# Side-chain changes in a nanobody directed at a PqqD family protein

The target is a PqqD family protein from Actinomadura, possibly a single domain of it. The site on the target combines a face built from helices with neighbouring loops, and the binder is a nanobody (VHH) of 120 residues.

Target sequence: MTTKYSIARYRAEARREPFAVELDSGDTLAILPPKSASVLELDPSLSTAEVLKRLAGDSYQALVDAVGDEDASVLVAVMKDMQKHFGLGG

Starting binder sequence: QVQLQESGGGLVQAGGSLRLSCAASGSISSIMVMGWYRQAPGKQRELLASILIFGTTKYADSVKDRFTISRDNAKNTVYLQINSLKPEDTAVYYCNSRNLTNGGSDYDYWGQGTQVTVSS

Predicted starting complex, target first:
Amino acid sequence: MTTKYSIARYRAEARREPFAVELDSGDTLAILPPKSASVLELDPSLSTAEVLKRLAGDSYQALVDAVGDEDASVLVAVMKDMQKHFGLGG
Amino acid sequence: QVQLQESGGGLVQAGGSLRLSCAASGSISSIMVMGWYRQAPGKQRELLASILIFGTTKYADSVKDRFTISRDNAKNTVYLQINSLKPEDTAVYYCNSRNLTNGGSDYDYWGQGTQVTVSS
């Protein structure tokens, strides 16, 4: 008997909550987990903007708009927390 | 401004190993990438290994079997373990950091370098 493995089962088991950022307006920006293809493209040769686009996906511009006037360390800290939340490494 | 201080270089026999260290200080909260380069006399500086703040690494094909980059975030220090050294690895080894600037672009800082000399 050959065990069958399905993408649907792995998808369900790997489900992760969105990364939620409370904005100054009181609204919440919910950033969906990055797709596998985007994660496979991450490497240190990318610019910071390219890394952020791959992490934030469709929410990229909304996140940049929210923190763009902040000190650069704020965006780096947000990116670190996103990485930990999504379990993307160390 | 970021200050980078390399250490761990020296004279070693072929087949030997060294562990290079690079401690970062100053404006370290905006570092996105740290990496190691080397430059031999008469050659252009070449990227050997780099590590994204998330832990993802990349290696030059010429060294990926022998060199390992790692980091200790608590110490803001990156390491390069260089094994099975050959005379052709003789070079000055430089640490680099790539930082996000407040203008939204990236900026590179460099250490002074540490000499690695591999004798036959």

Residues are numbered sequentially along each chain, without an antibody numbering scheme. All structures here are predicted, and every verdict on binding is computed from their interfaces rather than measured.

In the starting model, the binder's CDR1 lies against the target's Thr48, Val76 and Met79. CDR2 extends from the target loop containing Asp43 and Pro44 to Lys80 and Gln83, while CDR3 reaches Pro44, Thr48 and the stretch from Asp71 to Val76. Each variant is built on the best design so far and compared with it.

## 1. S30T and T57W

For the S30T and T57W variant, the predicted strength of binding grows. In CDR1, Ser30 only brushes the target, whereas threonine, with its extra methyl group, packs against the target's Ala72 and Ser73. Position 57 in CDR2 grazes target Pro44 with either side chain. The contacts point to Thr30, although the two changes are not separated. Both are carried forward.

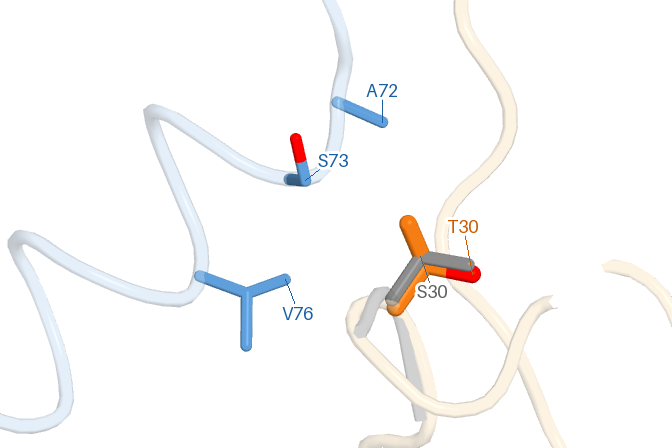
S30T beside target Ala72, Ser73 and Val76, with the old side chain gray, the new one orange and target residues blue. Throughout, dashed lines are the polar contacts of just the one model drawn; only those that persist from model to model count as bonds in the text.

## 2. T56Y and N102T

Should T56Y and N102T be made, recognition of the target is expected to continue essentially unaltered. Tyr56 in CDR2 turns a glancing contact into packing on the target's Val39, Leu42 and Gly89, with a hydrogen bond to the Gly89 backbone. In CDR3, the shorter Thr102 forfeits the asparagine's hydrogen bonds to target Asp71 and Ala72. Gain and loss may cancel, and neither change is kept.

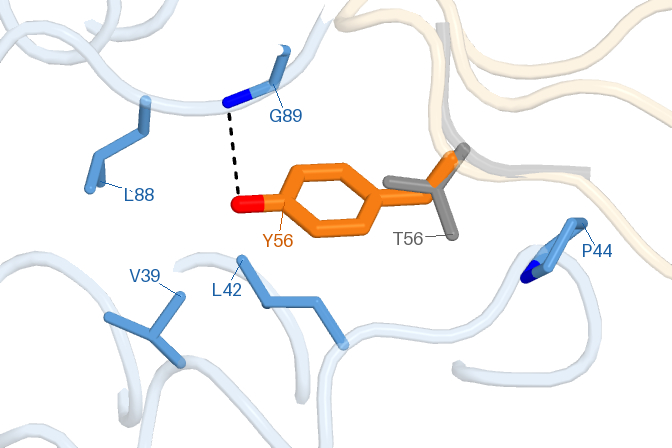
T56Y with target Val39, Leu42, Pro44 and Gly89.

## 3. S50V and G55T

Introducing S50V and G55T sharply decreases the binder's predicted affinity. Beforehand, Ser50 lightly touches target Pro44 and Gly55 has no steady contact; afterwards, the complex cannot be modelled with confidence. Branched side chains may crowd these small CDR2 positions, or the loop may need the flexibility of glycine. The variant is discarded.

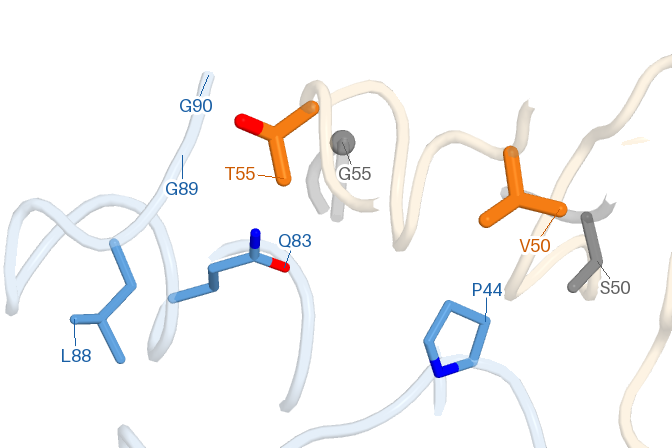
G55T and S50V with target Pro44, Gln83 and Gly90.

## 4. T30S and M32I

With T30S and M32I, the modelled strength of binding shrinks. Ser30 gives up the packing on target Ala72 and Ser73. Ile32, also in CDR1, retains the target's Thr48 and Val76 but misses Met79, plausibly because it lacks methionine's reach. The binder's Asn102 also loses its hydrogen bond to target Asp71. Neither change is retained.

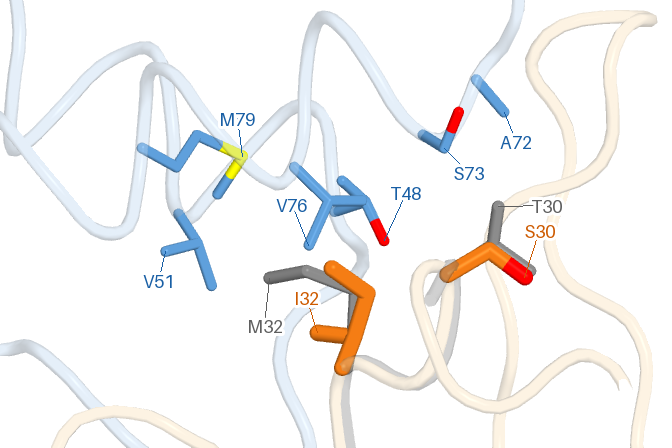
M32I and T30S with target Thr48, Ala72, Ser73, Val76 and Met79.

## 5. S29H and K58T

If S29H and K58T are made, predicted recognition stays about the same. Position 29 in CDR1 skims the target's Ser73 and Val76 before and after. Thr58 in CDR2 still packs on target Pro44 but cannot form the lysine's salt bridge to Asp43, suggesting that this charge pair is dispensable here. The best design so far stands.

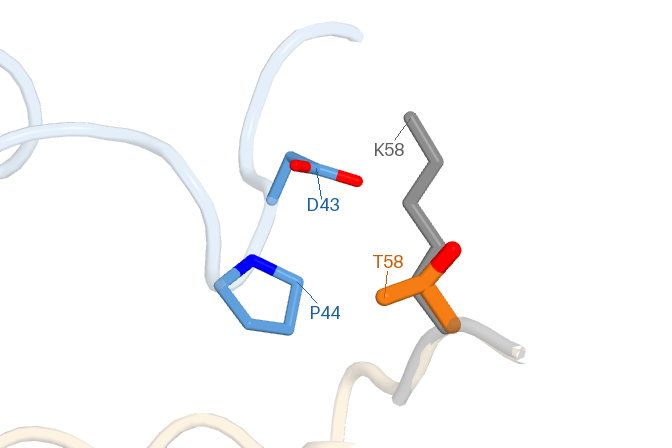
K58T beside target Asp43 and Pro44.

## 6. L52Y and R98S

Introducing L52Y and R98S greatly lowers the computed affinity, and no reliable binding pose emerges. Previously, Leu52 in CDR2 packs on target Pro44, and Arg98 in CDR3 hydrogen-bonds to the backbone of target Pro44 and Leu46. Tyrosine may be too bulky beside this loop, and serine too short to reach it. Both are dropped.

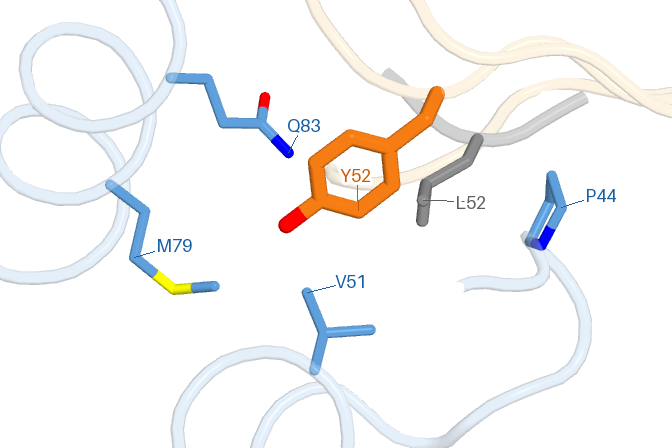
L52Y with target Pro44, Val51, Met79 and Gln83.

## 7. T30P and F54G

For the T30P and F54G variant, predicted binding weakens greatly. Pro30 preserves the packing on target Ala72 and Ser73 and adds Val76. In CDR2, however, Phe54 rests on the target's Val51, Leu55, Met79 and Gln83, and glycine offers only a backbone hydrogen bond to Gly90. Vacating this largely hydrophobic patch is the likelier cause, though binder Asn102 also loses hold of target Asp71. The variant is set aside.

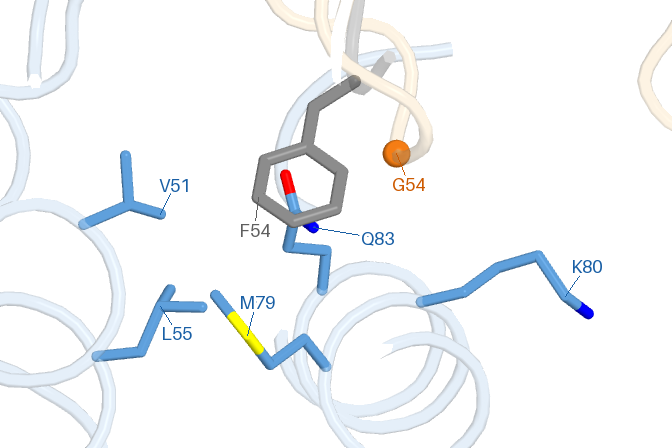
F54G with target Val51, Leu55, Met79 and Gln83.

## 8. T30H and S50T

Should T30H and S50T be made, recognition is expected to deteriorate severely. His30 keeps the packing on target Ala72 and Ser73 and adds a hydrogen bond to Asp71, while Thr50 presses closer to target Pro44 than serine does. These apparent gains do not explain the outcome, and neither change is adopted.

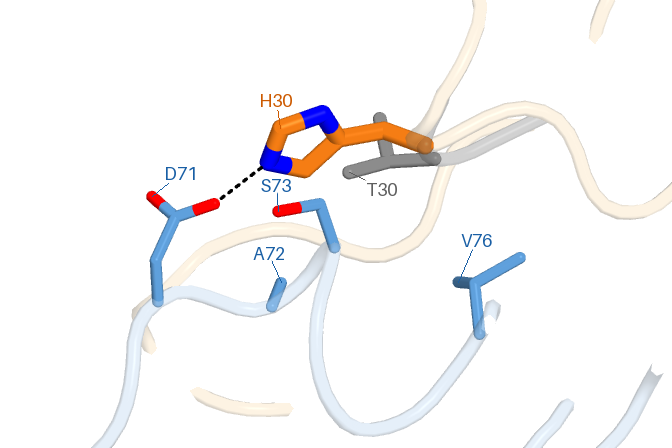
T30H with target Asp71, Ala72 and Ser73.

## 9. F54I and T56I

Introducing F54I and T56I into CDR2 increases the predicted affinity. Ile54 keeps the target's Leu55 and Gln83 and exchanges Val51 and Met79 for Leu42, on which Ile56 now also packs. Nearby, binder Leu52 picks up target Val51 and binder Gly55 forms a backbone hydrogen bond with target Gly90, although binder Val33 leaves Pro44. The paired isoleucines may seat the loop better on this nonpolar surface, and both are carried forward.

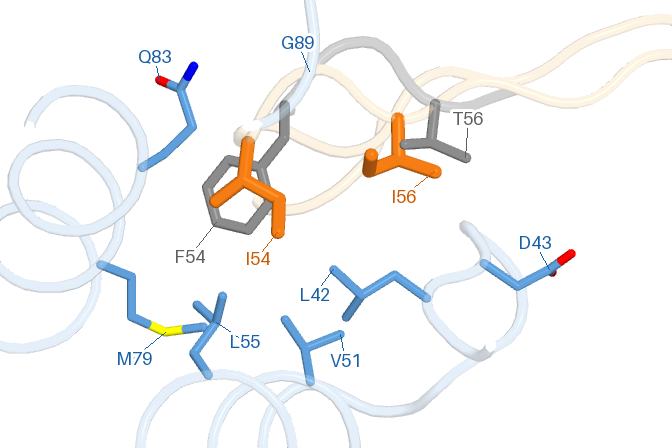
F54I and T56I with target Leu42, Val51, Leu55, Met79 and Gln83.

## 10. I56L and K58H

With I56L and K58H, the computed strength of binding falls steeply. Leu56 still meets target Leu42, but binder Leu52 loses target Val51. His58 retains target Pro44 without the salt bridge to Asp43. Since the K58T variant tolerates losing that bridge, the shape of either new side chain may matter more than the missing charge. The variant is not kept.

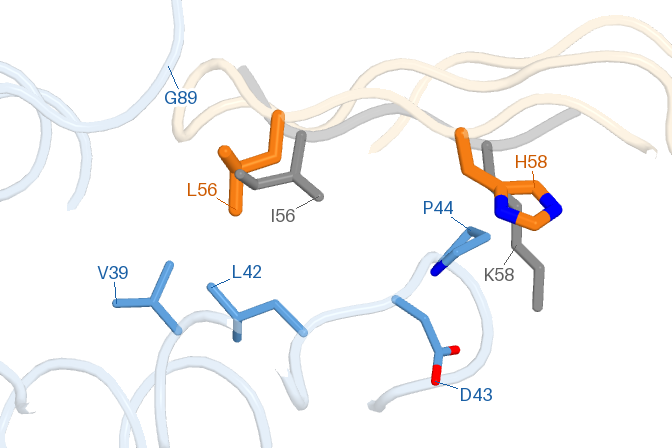
I56L and K58H with target Leu42, Asp43 and Pro44.

## 11. I51N and N102H

If I51N and N102H are made, predicted recognition suffers greatly. His102 has no steady contact, so the hydrogen bonds to target Asp71 and Ala72 disappear, though the N102T variant survives that loss alongside Tyr56. Position 51 in CDR2 only grazes target Pro44 either way, but it usually faces a nanobody's core, where polar asparagine could unsettle the loop. Both changes are abandoned.

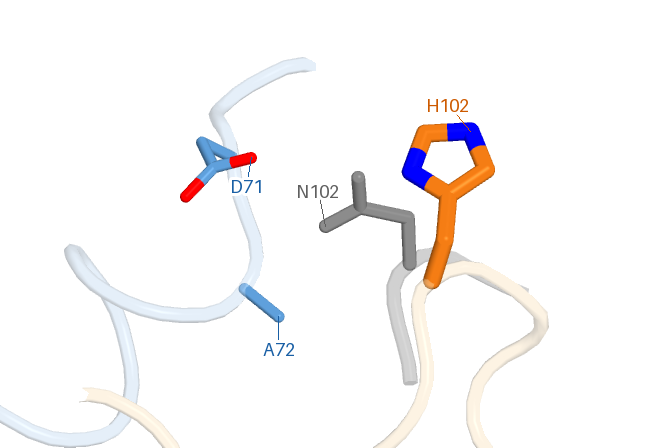
N102H beside target Asp71 and Ala72.

## 12. I51V and S105E

Introducing I51V and S105E raises the modelled affinity. Val51 remains hydrophobic and, like isoleucine, just brushes target Pro44. Position 105 in CDR3 has no steady target contact as either serine or glutamate. The contacts leave the gain unexplained, and both changes join the best design so far.

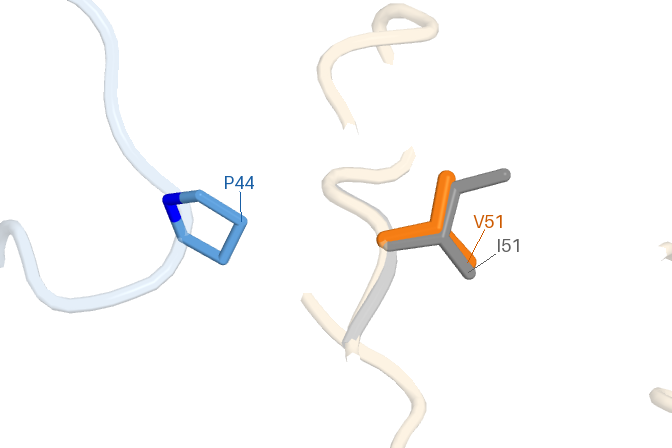
I51V beside target Pro44.

## 13. S50F and I56V

For the S50F and I56V variant, the predicted strength of binding shrinks drastically. Phe50 extends the serine's contact with target Pro44 to Ser45, and Val56 stays on target Leu42. However, the hydrogen bonds from binder Gly55 to target Gly90 and from binder Asn102 to target Asp71 vanish. The large ring may displace the binder, or the smaller valine may support CDR2 less well. Neither is retained.

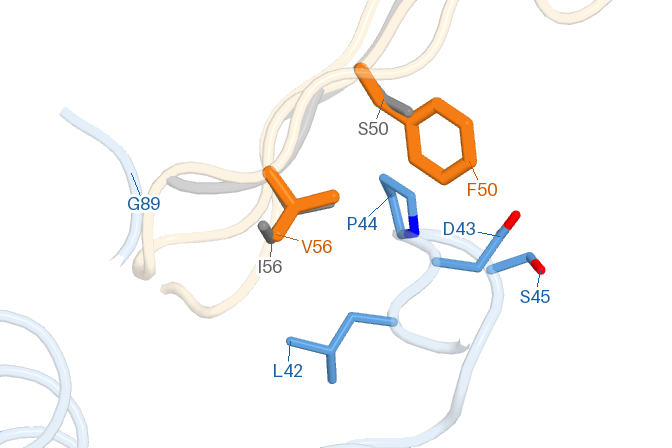
I56V and S50F with target Leu42, Pro44 and Ser45.

## 14. I28T and L100I

Should I28T and L100I be made, recognition is expected to remain much as it is. Position 28 in CDR1 makes no lasting contact in either form. Ile100 in CDR3 keeps the target's Thr48 and Ala72 but loses Leu75 and Val76, and binder Met32 also loses Val76. A new hydrogen bond from binder Arg98 to the backbone of target Ser45 may compensate. The best design so far is unchanged.

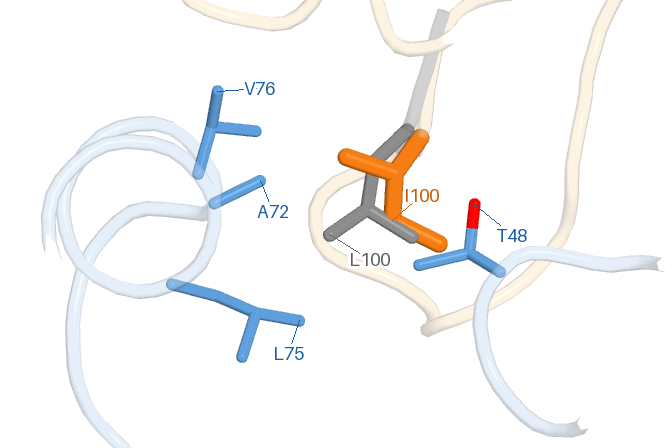
L100I with target Thr48, Ala72, Leu75 and Val76.

## 15. L52F and D106L

Introducing L52F and D106L greatly reduces the predicted affinity and leaves the binder's placement uncertain. Leu52 fits against the target's Asp43, Pro44 and Val51, where a ring may be too large, as with tyrosine. Asp106 in CDR3 hydrogen-bonds to the side chain and backbone of target Thr48, which a leucine side chain cannot do. Either change could be responsible, and both are discarded.

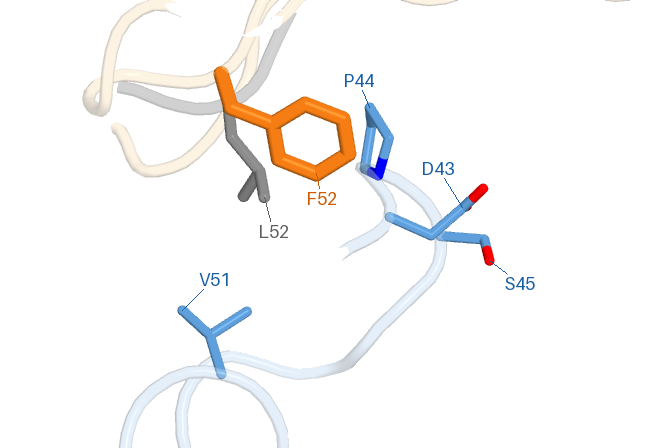
L52F, with the variant laid onto the earlier design's pose, beside target Asp43, Pro44 and Val51.

## 16. T30S and R98E

With T30S and R98E, computed binding weakens sharply, and no dependable pose is found. Serine lacks the methyl group of Thr30, which packs on target Ala72 and Ser73. Arg98 by now only skims target Pro44 and Ser45, but glutamate would put a negative charge near that loop's backbone carbonyls. The similar result with R98S suggests that arginine matters, though neither variant isolates it. The changes are dropped.

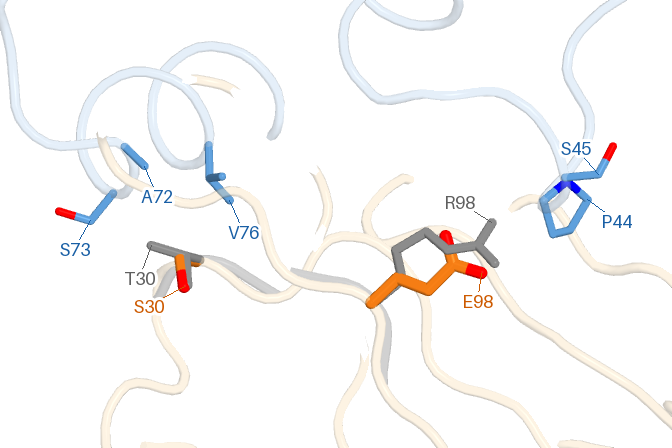
T30S and R98E with target Pro44, Ser45, Ala72 and Ser73.

## 17. S29R and S50P

If S29R and S50P are made, predicted recognition deteriorates greatly. Arg29, like serine, merely brushes the target's Ser73 and Val76. Pro50 still packs on target Pro44, but binder Lys58 loses that contact. Proline may distort the strand leading into CDR2, and every variant replacing Ser50 fares much worse, albeit always with a second change. This variant is not kept.

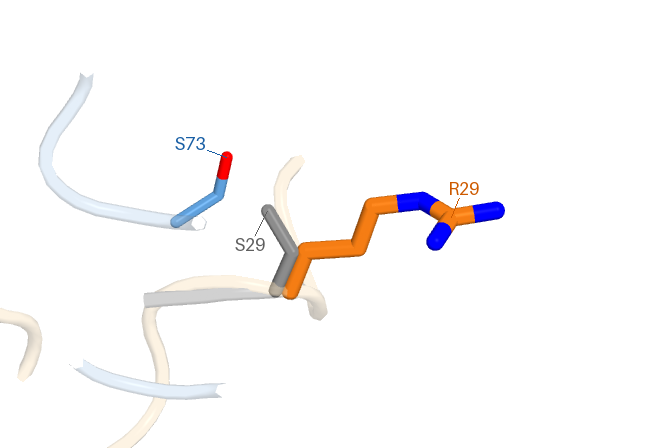
S29R beside target Ser73.

## The resulting design and what the target favors

The best design overall is variant 12, which carries S30T, I51V, F54I, T56I, T57W and S105E. It is predicted to bind far better than the starting nanobody, and its interface is modelled with confidence.

Final binder sequence: QVQLQESGGGLVQAGGSLRLSCAASGSISTIMVMGWYRQAPGKQRELLASVLIIGIWKYADSVKDRFTISRDNAKNTVYLQINSLKPEDTAVYYCNSRNLTNGGEDYDYWGQGTQVTVSS

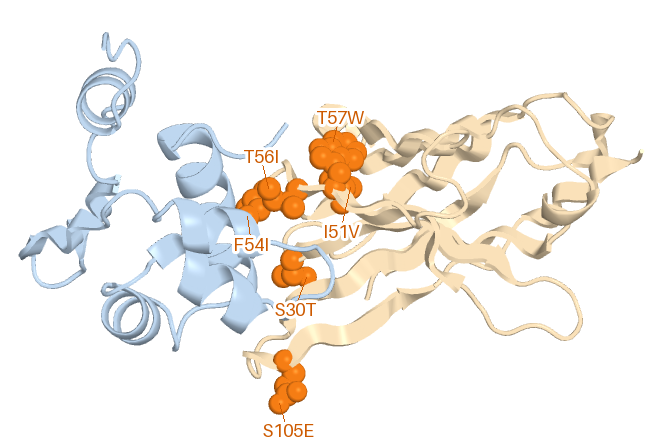
The whole final complex, with the target pale blue, the binder pale orange and side chains that differ from the start shown as orange spheres.

Because changes come in pairs, preferences at single positions remain inferences. The predictions favor aliphatic packing in CDR2: Leu52 against the target's Pro44 and Val51, Ile53 against Lys80, and isoleucines at 54 and 56 around Leu42, with Ile54 also reaching Leu55 and Gln83. On the target's helical face, they favor the binder's compact Thr30 at Ala72 and Ser73, long Met32 across Thr48, Val76 and Met79, and leucine or isoleucine at 100.

The favored polar contacts join binder Asp106 to target Thr48, binder Asn102 to target Asp71 and Ala72, and the backbone of binder Gly55 to target Gly90. The salt bridge from binder Lys58 to target Asp43 appears less essential.

In the binder, the predictions argue for keeping a small serine at 50, a hydrophobic residue at 51 and arginine at 98, and for avoiding rings at 52, an empty position 54 and a branched residue at 55. Even close substitutes for Ile56 warrant caution, and additional contacts alone do not ensure better predicted binding.